Designing a minibinder against cap methyltransferase 1

The starting design is a helical minibinder of 94 residues that lies across cap-specific mRNA (nucleoside-2'-O-)-methyltransferase 1 from jawed vertebrates. Every structure and binding outcome described here is computed, not measured.

The target sequence, possibly just one domain, is MGLSFLLVALGSSIDHREPQRKIPDQARVAPSSTDPKSKFFELIQGTEIDIFSYKPTLLTAKTLEKIRPVLDYRCMVSGSEQKFLIGLGKSQIYTWDGRQSDRWVKLDLKTELPRDTLLSVEIVHELKGEGKAQRKISAIHILDVLVLNGSDVREQHFNQRSDRGPGGQRGRIQLAEKFVKAVSKPSRPDMNPIRVKEVYRLEEMEKIFVR

The starting binder is MLSEEERRRREDDEEYRREDEEYRRDDEELDRGLEKPNYPHAFRERQEEDEEREKNATPEEIREMDRERDLEYARFFKELGIGYTPEEIEEYYR

The predicted pose of the binder on its target:
């Protein structure tokens, strides 16, 4: 089966937000019973919902002339259709495919997220076990972080491993890596895995094929 | 050919490598912190215990469990410079 790849821009996830909307003073945490659609609109702070409905654009020779893919982009292997996950607290997690804003569906996996969290993910099947005892288990692969535990991080760089770079903070995907490392199993084999999708530089794509 | 682009690639690669080294050191430090006895055991193993406690929990007990969970996340995210602060969480649950 052939591999699909995504190029992800290193810059802001949403580039045309209104000037200087600070994260609202939300010292008060919403109750865990908050409706996922209402929470979503609260978290995106007036961003037009149509931005979330965009799907990857096929690269063409003309498009490539306008970008610097080695310098300004990163690559990820696409395993499934991208979805959004919203965490209302603990196991209250809903998913939305980015099309109809009122179609948030309760996630039927054993996992947990902090409240007020909005992720871009893929839900994929992984093989668990060895040999003929292998079985498929659903896993969440994080592609990007938009809001994490109340913080809107969309203006942060996507893949920045040092907090000394532009913006003075690590990238959105690095925040996800630190989070997942802190909450991941080895102590909870009964939970569905949550992982961060591996990010490659363009020149590293050869590593993918050699594997 | 694109000599300037090749220079930028080399500069970007060197910077990436320096950042990666720093990131790996940070990651090793996080690993050691997660192994400490006083790291919140509930942060990694709490779910199974929570499910058992929640079966017969009163609304007040559930609220206290929610508070504990939110505080654990707040203390963790404080190290990353994001999320709700522990003070904000305490204020919410007061």

The binder's second helix turns acidic side chains toward target Arg161, Arg170, Lys178 and Lys181. Its fourth helix and the following loop set Tyr73, Phe76, Phe77, Leu80 and Ile82 against a largely nonpolar patch that includes target Pro114, Leu148, Leu175 and Phe179. Each new design makes changes to the template, meaning the best binder so far.

Would Arg46→Met, Leu80→Met and Ile82→His leave the binder holding the target any differently? Yes, more weakly, by prediction. Met46 loses arginine's salt bridge to target Glu112. Met80 keeps leucine's partners, but His82 touches only target Leu175, where isoleucine also reaches Leu148 and Ser151. A polar ring may suit this patch poorly, though the changes cannot be judged separately.

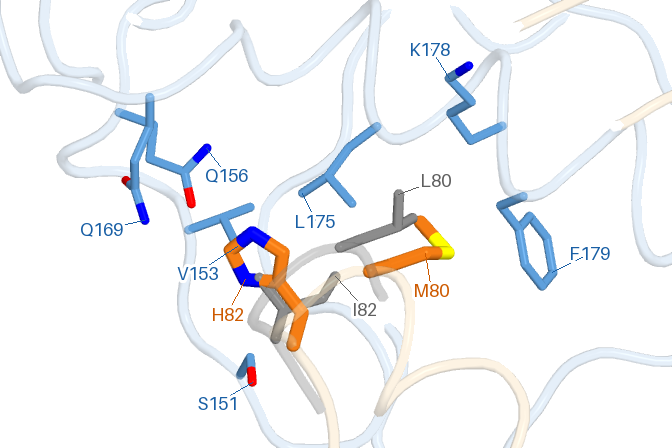
Ile82→His and Leu80→Met near target Ser151, Leu175 and Lys178, with old side chains gray, new ones orange and target residues blue. These views use one predicted model apiece and draw its polar contacts as dashes; the text follows the consensus of the predictions, so the two can differ.

Is the predicted effect of Asp13→Gly, Asp26→Pro and Phe77→Tyr on affinity enhancing, neutral or detrimental? Detrimental. The aspartates' salt bridges to target Arg201 and Arg170 disappear, Tyr77 loses phenylalanine's contact with target Phe179, and the binder shifts. Proline, lacking a backbone hydrogen bond donor, may also distort the second helix.

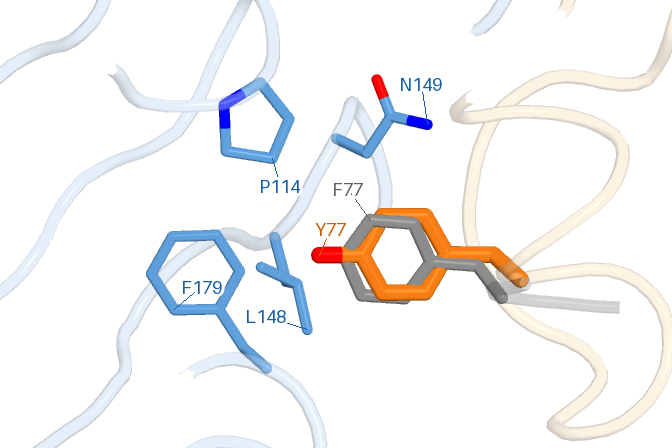
Phe77→Tyr among target Pro114, Leu148, Asn149 and Phe179.

Do Leu30→Asp, Tyr73→Val and Gly83→Asn compromise predicted binding relative to the template? Yes, severely. No reliable placement emerges, so the new contacts are unknown. In the template, Leu30 only grazes the target, Tyr73 hydrogen bonds to target Glu112 while covering Leu113 and Pro114, and the Gly83 backbone bonds to target Ser151. Valine may be too short, and asparagine may restrict the loop.

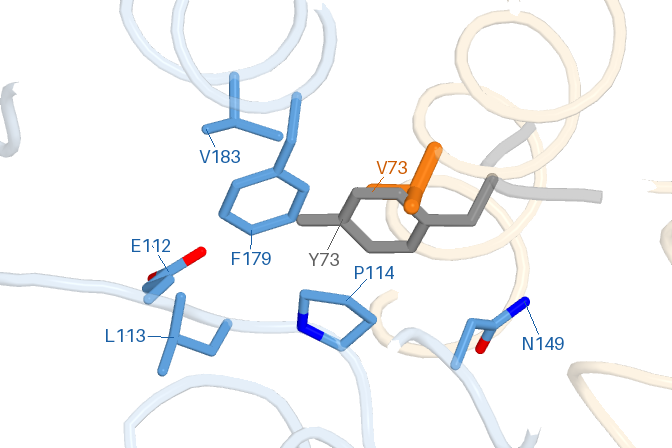
Tyr73→Val beside target Glu112, Leu113 and Pro114.

Would Asp13→Glu, Asp27→Glu, Gly83→Tyr and Tyr92→Lys alter binding? Yes, it is predicted to be far weaker. Glu13 loses the salt bridge to target Arg201, and Glu27 keeps target Lys181 but gives up Lys178. Tyr83 lacks glycine's backbone bond to target Ser151, and Lys92 leaves target Val29. Binder Phe76 and Leu80 also lose nonpolar contacts, perhaps because a bulkier loop disturbs their helix.

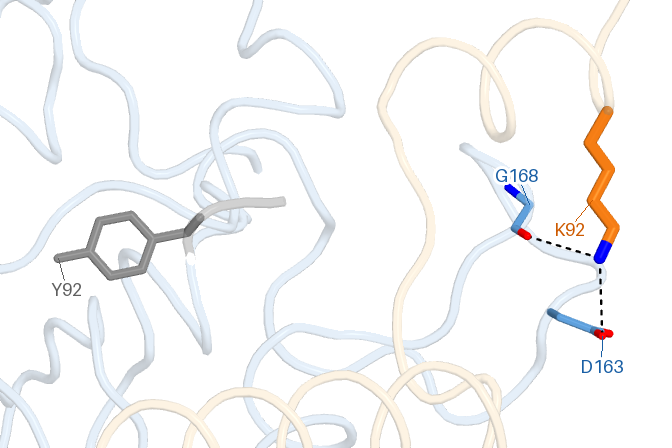
Tyr92→Lys with target Asp163 and Gly168, the old binder overlaid on the new pose.

How should the modelled effect of Asp27→Glu, Arg44→Asn, Asp70→Gln and Leu80→Ala on affinity be classed? As detrimental. Asn44 gains a hydrogen bond to the backbone of target Val183, but Glu27 and Gln70 forfeit salt bridges to target Lys178 and Arg115. Alanine seems too small to replace leucine against target Leu175 and Lys178.

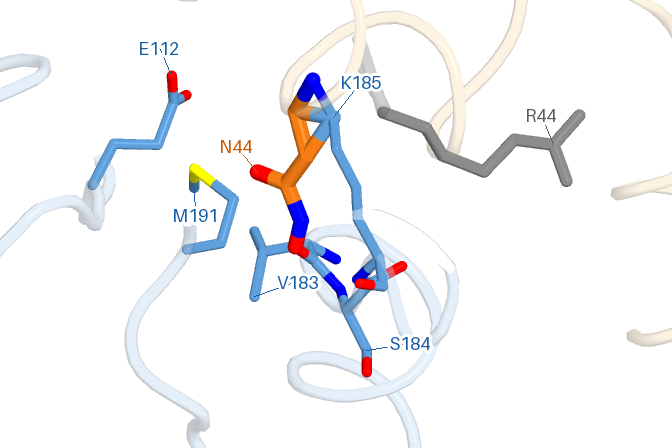
Arg44→Asn near target Val183 and Met191, the old binder overlaid on the new pose.

Do Tyr23→Trp, Arg69→Tyr and Phe77→Val compromise binding? Yes, according to the prediction. Trp23 keeps tyrosine's neighbors but not its hydrogen bond to target Glu177. Tyr69 removes a positive charge beside target Lys90 and bonds to target Glu112, which binder Tyr73 stops doing. Val77 no longer reaches target Pro114, Leu148, Asn149 or Phe179, probably leaving a gap.

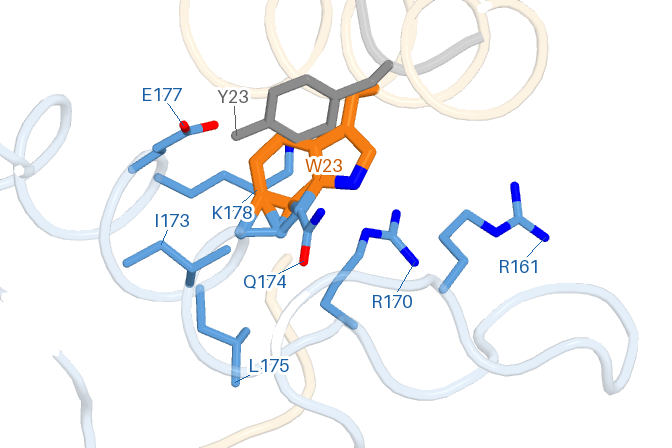
Tyr23→Trp among target Arg161, Gln174, Glu177 and Lys178.

Would Asp13→Arg, Tyr23→Arg, Asp31→Glu and Tyr39→Ser make any difference to predicted binding? Essentially none, so the starting design remains the template. Arg13 loses the bridge to target Arg201, and Arg23 drops tyrosine's contacts around target Arg161 and Glu177. Glu31 still pairs with target Lys181, and position 39 has no lasting partner either way. The lost contacts may contribute little, or new ones, such as binder Glu19 with target Arg201, may compensate.

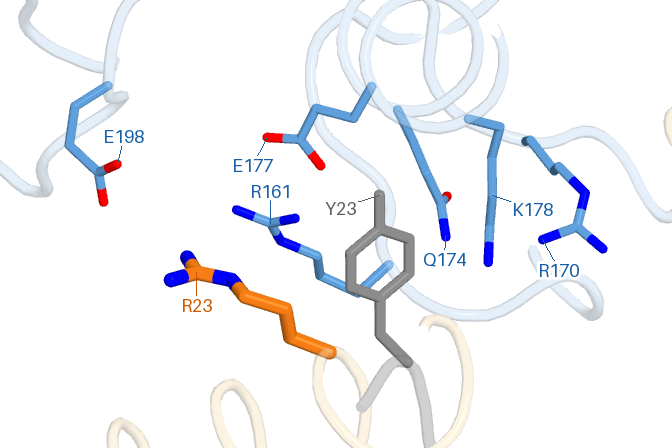
Tyr23→Arg near target Arg161, Gln174 and Glu177.

Are Glu11→Phe, Gly33→Arg, Asn38→Asp and Gln47→Arg enhancing, neutral or detrimental for computed affinity? Enhancing, and this design becomes the template. None of the new side chains holds a steady contact, and Arg47 gives up glutamine's contact with target Met191, so their own contacts do not explain the gain. The binder does resettle, bringing Asp31 and Leu34 to target Lys178 and Phe43 to target Phe179, while its Asp12 and Asp13 release target Arg201.

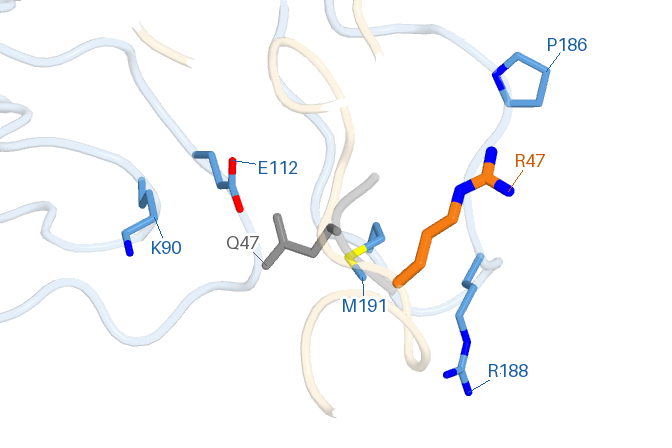
Gln47→Arg near target Glu112, Arg188 and Met191.

Do Arg69→Glu, Leu80→Asp and Ile82→Thr compromise binding relative to this template? Yes, the predicted loss is large, and the binder has no trustworthy placement. Glutamate might be expected to suit target Lys90 better than arginine does. However, Leu80 and Ile82 both cover target Leu175 in the template, and burying charged or polar replacements there is probably costly.

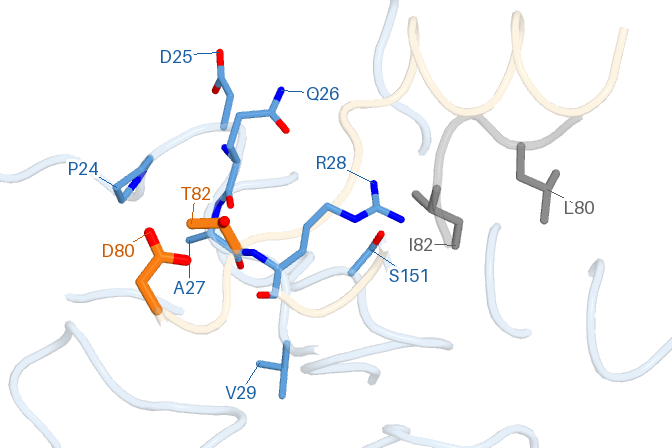
Ile82→Thr and Leu80→Asp with target Arg28, Val29 and Ser151, the variant overlaid on the template's pose.

Would Leu30→Tyr, Arg46→Ile and Tyr73→Met change how tightly the binder holds? Yes, it is modelled to bind more weakly. Tyr30 trades target Arg170 for Lys181 and bonds to the backbone of target Lys178. Ile46 loses target Glu112, while Met73 keeps target Pro114. The binder moves, and its Asp31 and Leu34 let go of target Lys178, which may contribute.

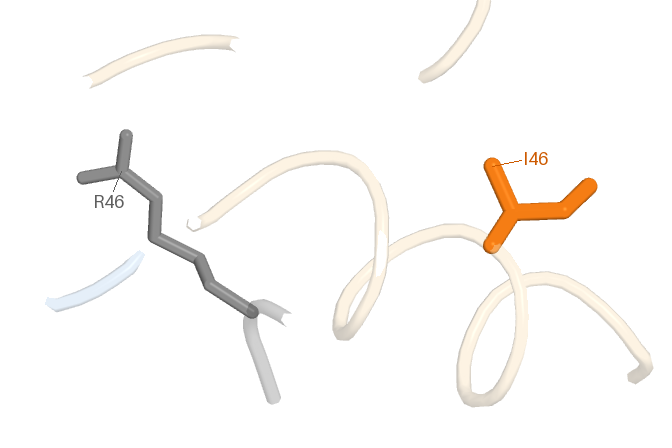
Arg46→Ile, the old binder overlaid on the new pose, with no target residue close enough to draw.

How does the effect of Asp70→Pro, Tyr73→Asn and Phe77→Tyr on predicted affinity rate? Strongly detrimental, with no dependable structure to inspect. Proline cannot keep aspartate's salt bridge to target Arg115 and may kink the fourth helix. The other changes put more polar groups where two rings meet target Pro114, plausibly spoiling that fit.

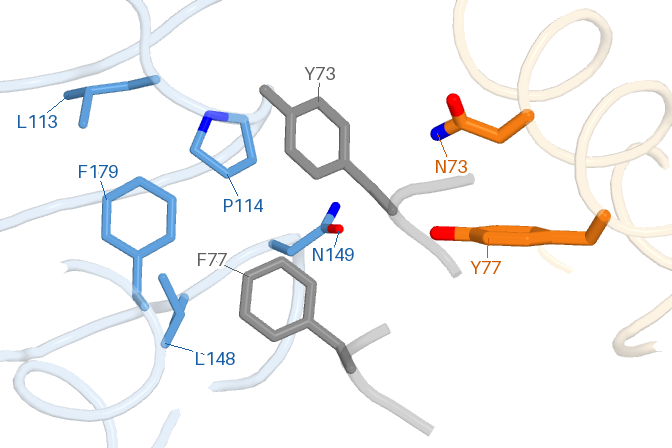
Phe77→Tyr and Tyr73→Asn near target Pro114, Leu148 and Phe179, the variant overlaid on the template's pose.

Do Leu30→Lys, Tyr73→Phe, Phe76→Trp and Gly83→Ala compromise computed binding? Yes, badly, and where the binder sits becomes uncertain. The old contacts suggest possible causes. Lys30 would face positive target Arg170 and Lys178, Trp76 could crowd target Phe179 and Ala182, and Ala83 could strain a loop bonded to target Arg28 and Ser151. Phe73 removes only a hydroxyl from the ring beside target Pro114.

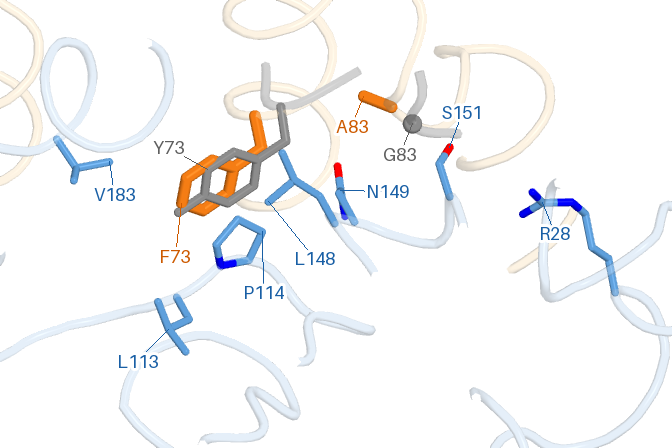
Tyr73→Phe and Gly83→Ala with target Arg28, Pro114 and Ser151.

Would Arg44→Lys, Glu45→Asp and Arg46→Thr leave binding any different? No, it is predicted to be about the same, and the template stays. As the binder shifts, two positions exchange partners: Asp45 leaves target Ser187 and Met191 for the like-charged Glu112, while Thr46 goes from target Glu112 to Met191. Position 44 stays marginal. This part of the third helix appears adaptable.

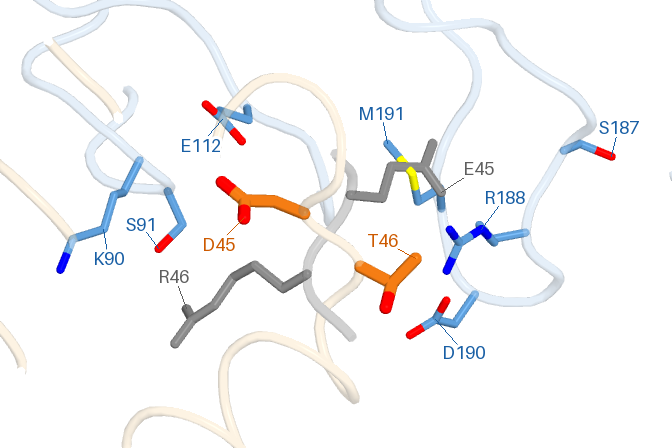
Glu45→Asp and Arg46→Thr near target Glu112, Ser187 and Met191.

Are Tyr73→Phe, Leu80→Arg and Ile82→Glu expected to enhance affinity, preserve it or reduce it? To reduce it sharply. Phe73 keeps target Pro114 and adds Leu113 and Val183, but Arg80 loses leucine's close fit to target Leu175 and Lys178. Glu82 bonds to target Gln169 while abandoning Leu148 and Ser151. Charged groups again seem poor substitutes on this nonpolar surface.

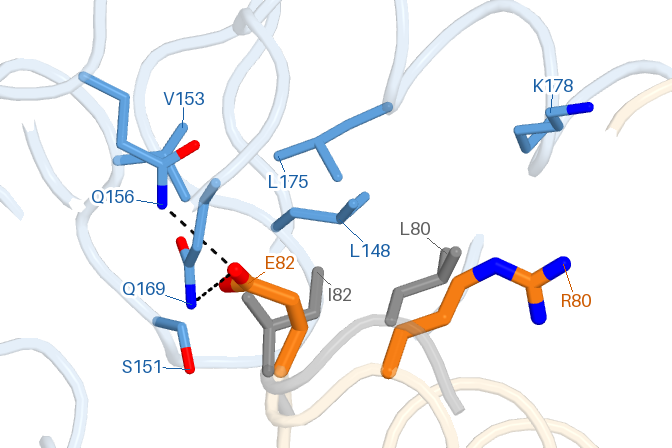
Ile82→Glu and Leu80→Arg among target Leu148, Gln169, Leu175 and Lys178.

Do Arg69→Ile, Asp70→Asn and Tyr84→Lys compromise predicted binding? Yes, they do. Ile69 still touches target Lys90, but neutral Asn70 cannot form a salt bridge with target Arg115. Lys84 pairs with target Asp116 and keeps the backbone bond to Asn149, yet loses tyrosine's contacts with target Val29, Pro31 and Arg115. The new charge pair apparently does not repay the losses.

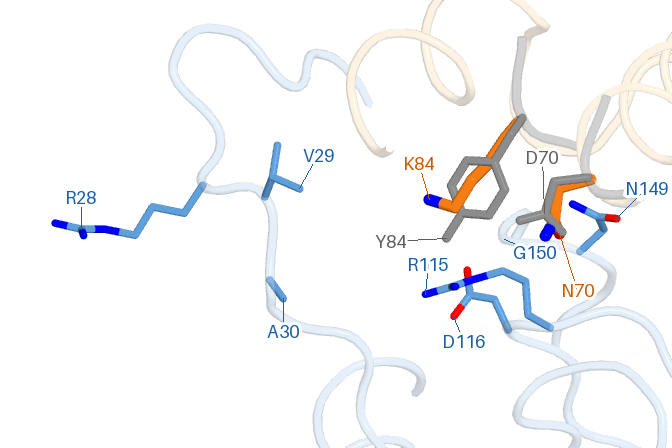
Tyr84→Lys and Asp70→Asn near target Val29, Arg115 and Asp116.

Would Arg9→Tyr, Arg10→Gly and Glu45→Lys make the binder hold any differently? Yes, far more strongly in the prediction, and this design becomes the template. Neither arginine has a steady partner beforehand, whereas Tyr9 rests on target Pro69 and Gly10 skims target Val70 and Leu71. The binder repositions, with Arg8 meeting target Glu65, Asp13 meeting target Leu71, and Tyr16 bonding to the backbone of target Val70. Lys45 loses glutamate's contacts with target Ser187 and Met191. A ring beside a small, flexible residue may let this end settle closer, but no single change can take the credit.

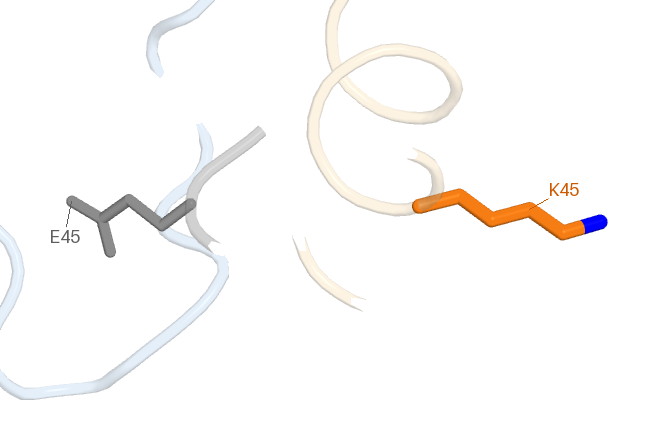
Glu45→Lys, the old binder overlaid on the new pose, with no target residue close enough to draw.

Is the modelled effect of Asp27→Asn, Glu51→Gln and Tyr84→Gln on affinity enhancing, neutral or detrimental? Neutral, so the changes are not kept. Asn27 replaces a salt bridge to target Lys178 with a hydrogen bond, and Gln51 largely releases target Ser187 and Arg188. Gln84 covers less surface than tyrosine but bonds to target Arg115, Asp116 and the Asn149 backbone, which may make up for the missing ring.

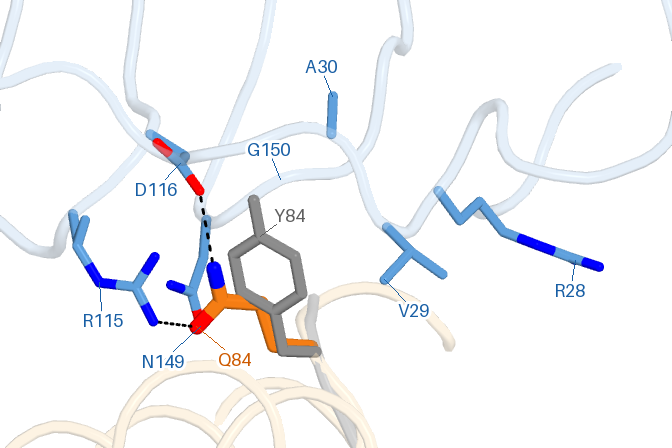
Tyr84→Gln beside target Arg115, Asp116 and Asn149.

Do Leu30→Pro, Arg44→Asp, Tyr73→Gln and Tyr84→Phe compromise binding? Yes, the predicted drop is steep. Asp44 gains hydrogen bonds to target Ser187, but Pro30 loses target Arg170 and Lys178 and may bend the second helix. Gln73 merely brushes target Pro114, where tyrosine also engages Glu112, Leu113 and Phe179. Phe84 lacks the hydroxyl to bond with target Asp116. The binder shifts, losing contacts at target Glu65, Val70 and Leu71.

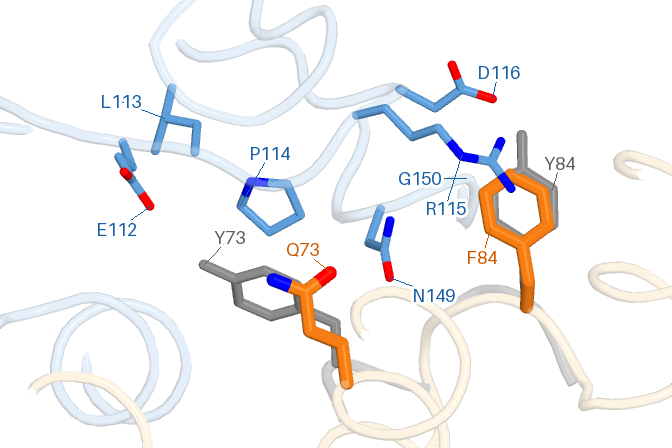
Tyr84→Phe and Tyr73→Gln near target Glu112, Pro114 and Asp116.

The best design overall carries Arg9→Tyr, Arg10→Gly, Glu11→Phe, Gly33→Arg, Asn38→Asp, Glu45→Lys and Gln47→Arg. It is predicted to bind far better than the start, with a confidently modelled interface.

Its sequence is MLSEEERRYGFDDEEYRREDEEYRRDDEELDRRLEKPDYPHAFRKRREEDEEREKNATPEEIREMDRERDLEYARFFKELGIGYTPEEIEEYYR

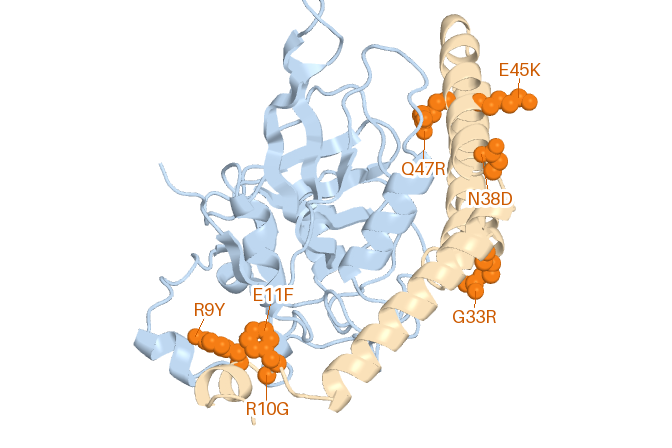
The whole final complex, with the target pale blue, the binder pale orange and side chains that differ from the start as orange spheres.

The predictions favor a nonpolar center on the binder: Tyr73 over target Pro114 and bonded to Glu112, Phe76 and Phe77 against target Phe179, and aliphatic Leu80 and Ile82 on target Leu175, followed by Gly83 bonding to target Ser151. Every design altering one of these fares worse, although always with other changes present.

Around that center, the favored designs keep acidic side chains facing basic ones, as with binder Asp70 at target Arg115 and binder Asp31 at target Lys178 and Lys181. Binder position 84 accepts tyrosine or glutamine, both bonding to target Asp116. At the binder's amino end, the best model has Tyr9 and Phe11, with glycine between them, lying on target Pro69 and Val70. Binder positions 13, 23 and 44 to 46 tolerate some substitutions.

The predictions argue against proline within the second or fourth helix, polar or charged side chains at binder positions 80 and 82, smaller replacements for the rings at 73 and 77, and anything larger than glycine at 83.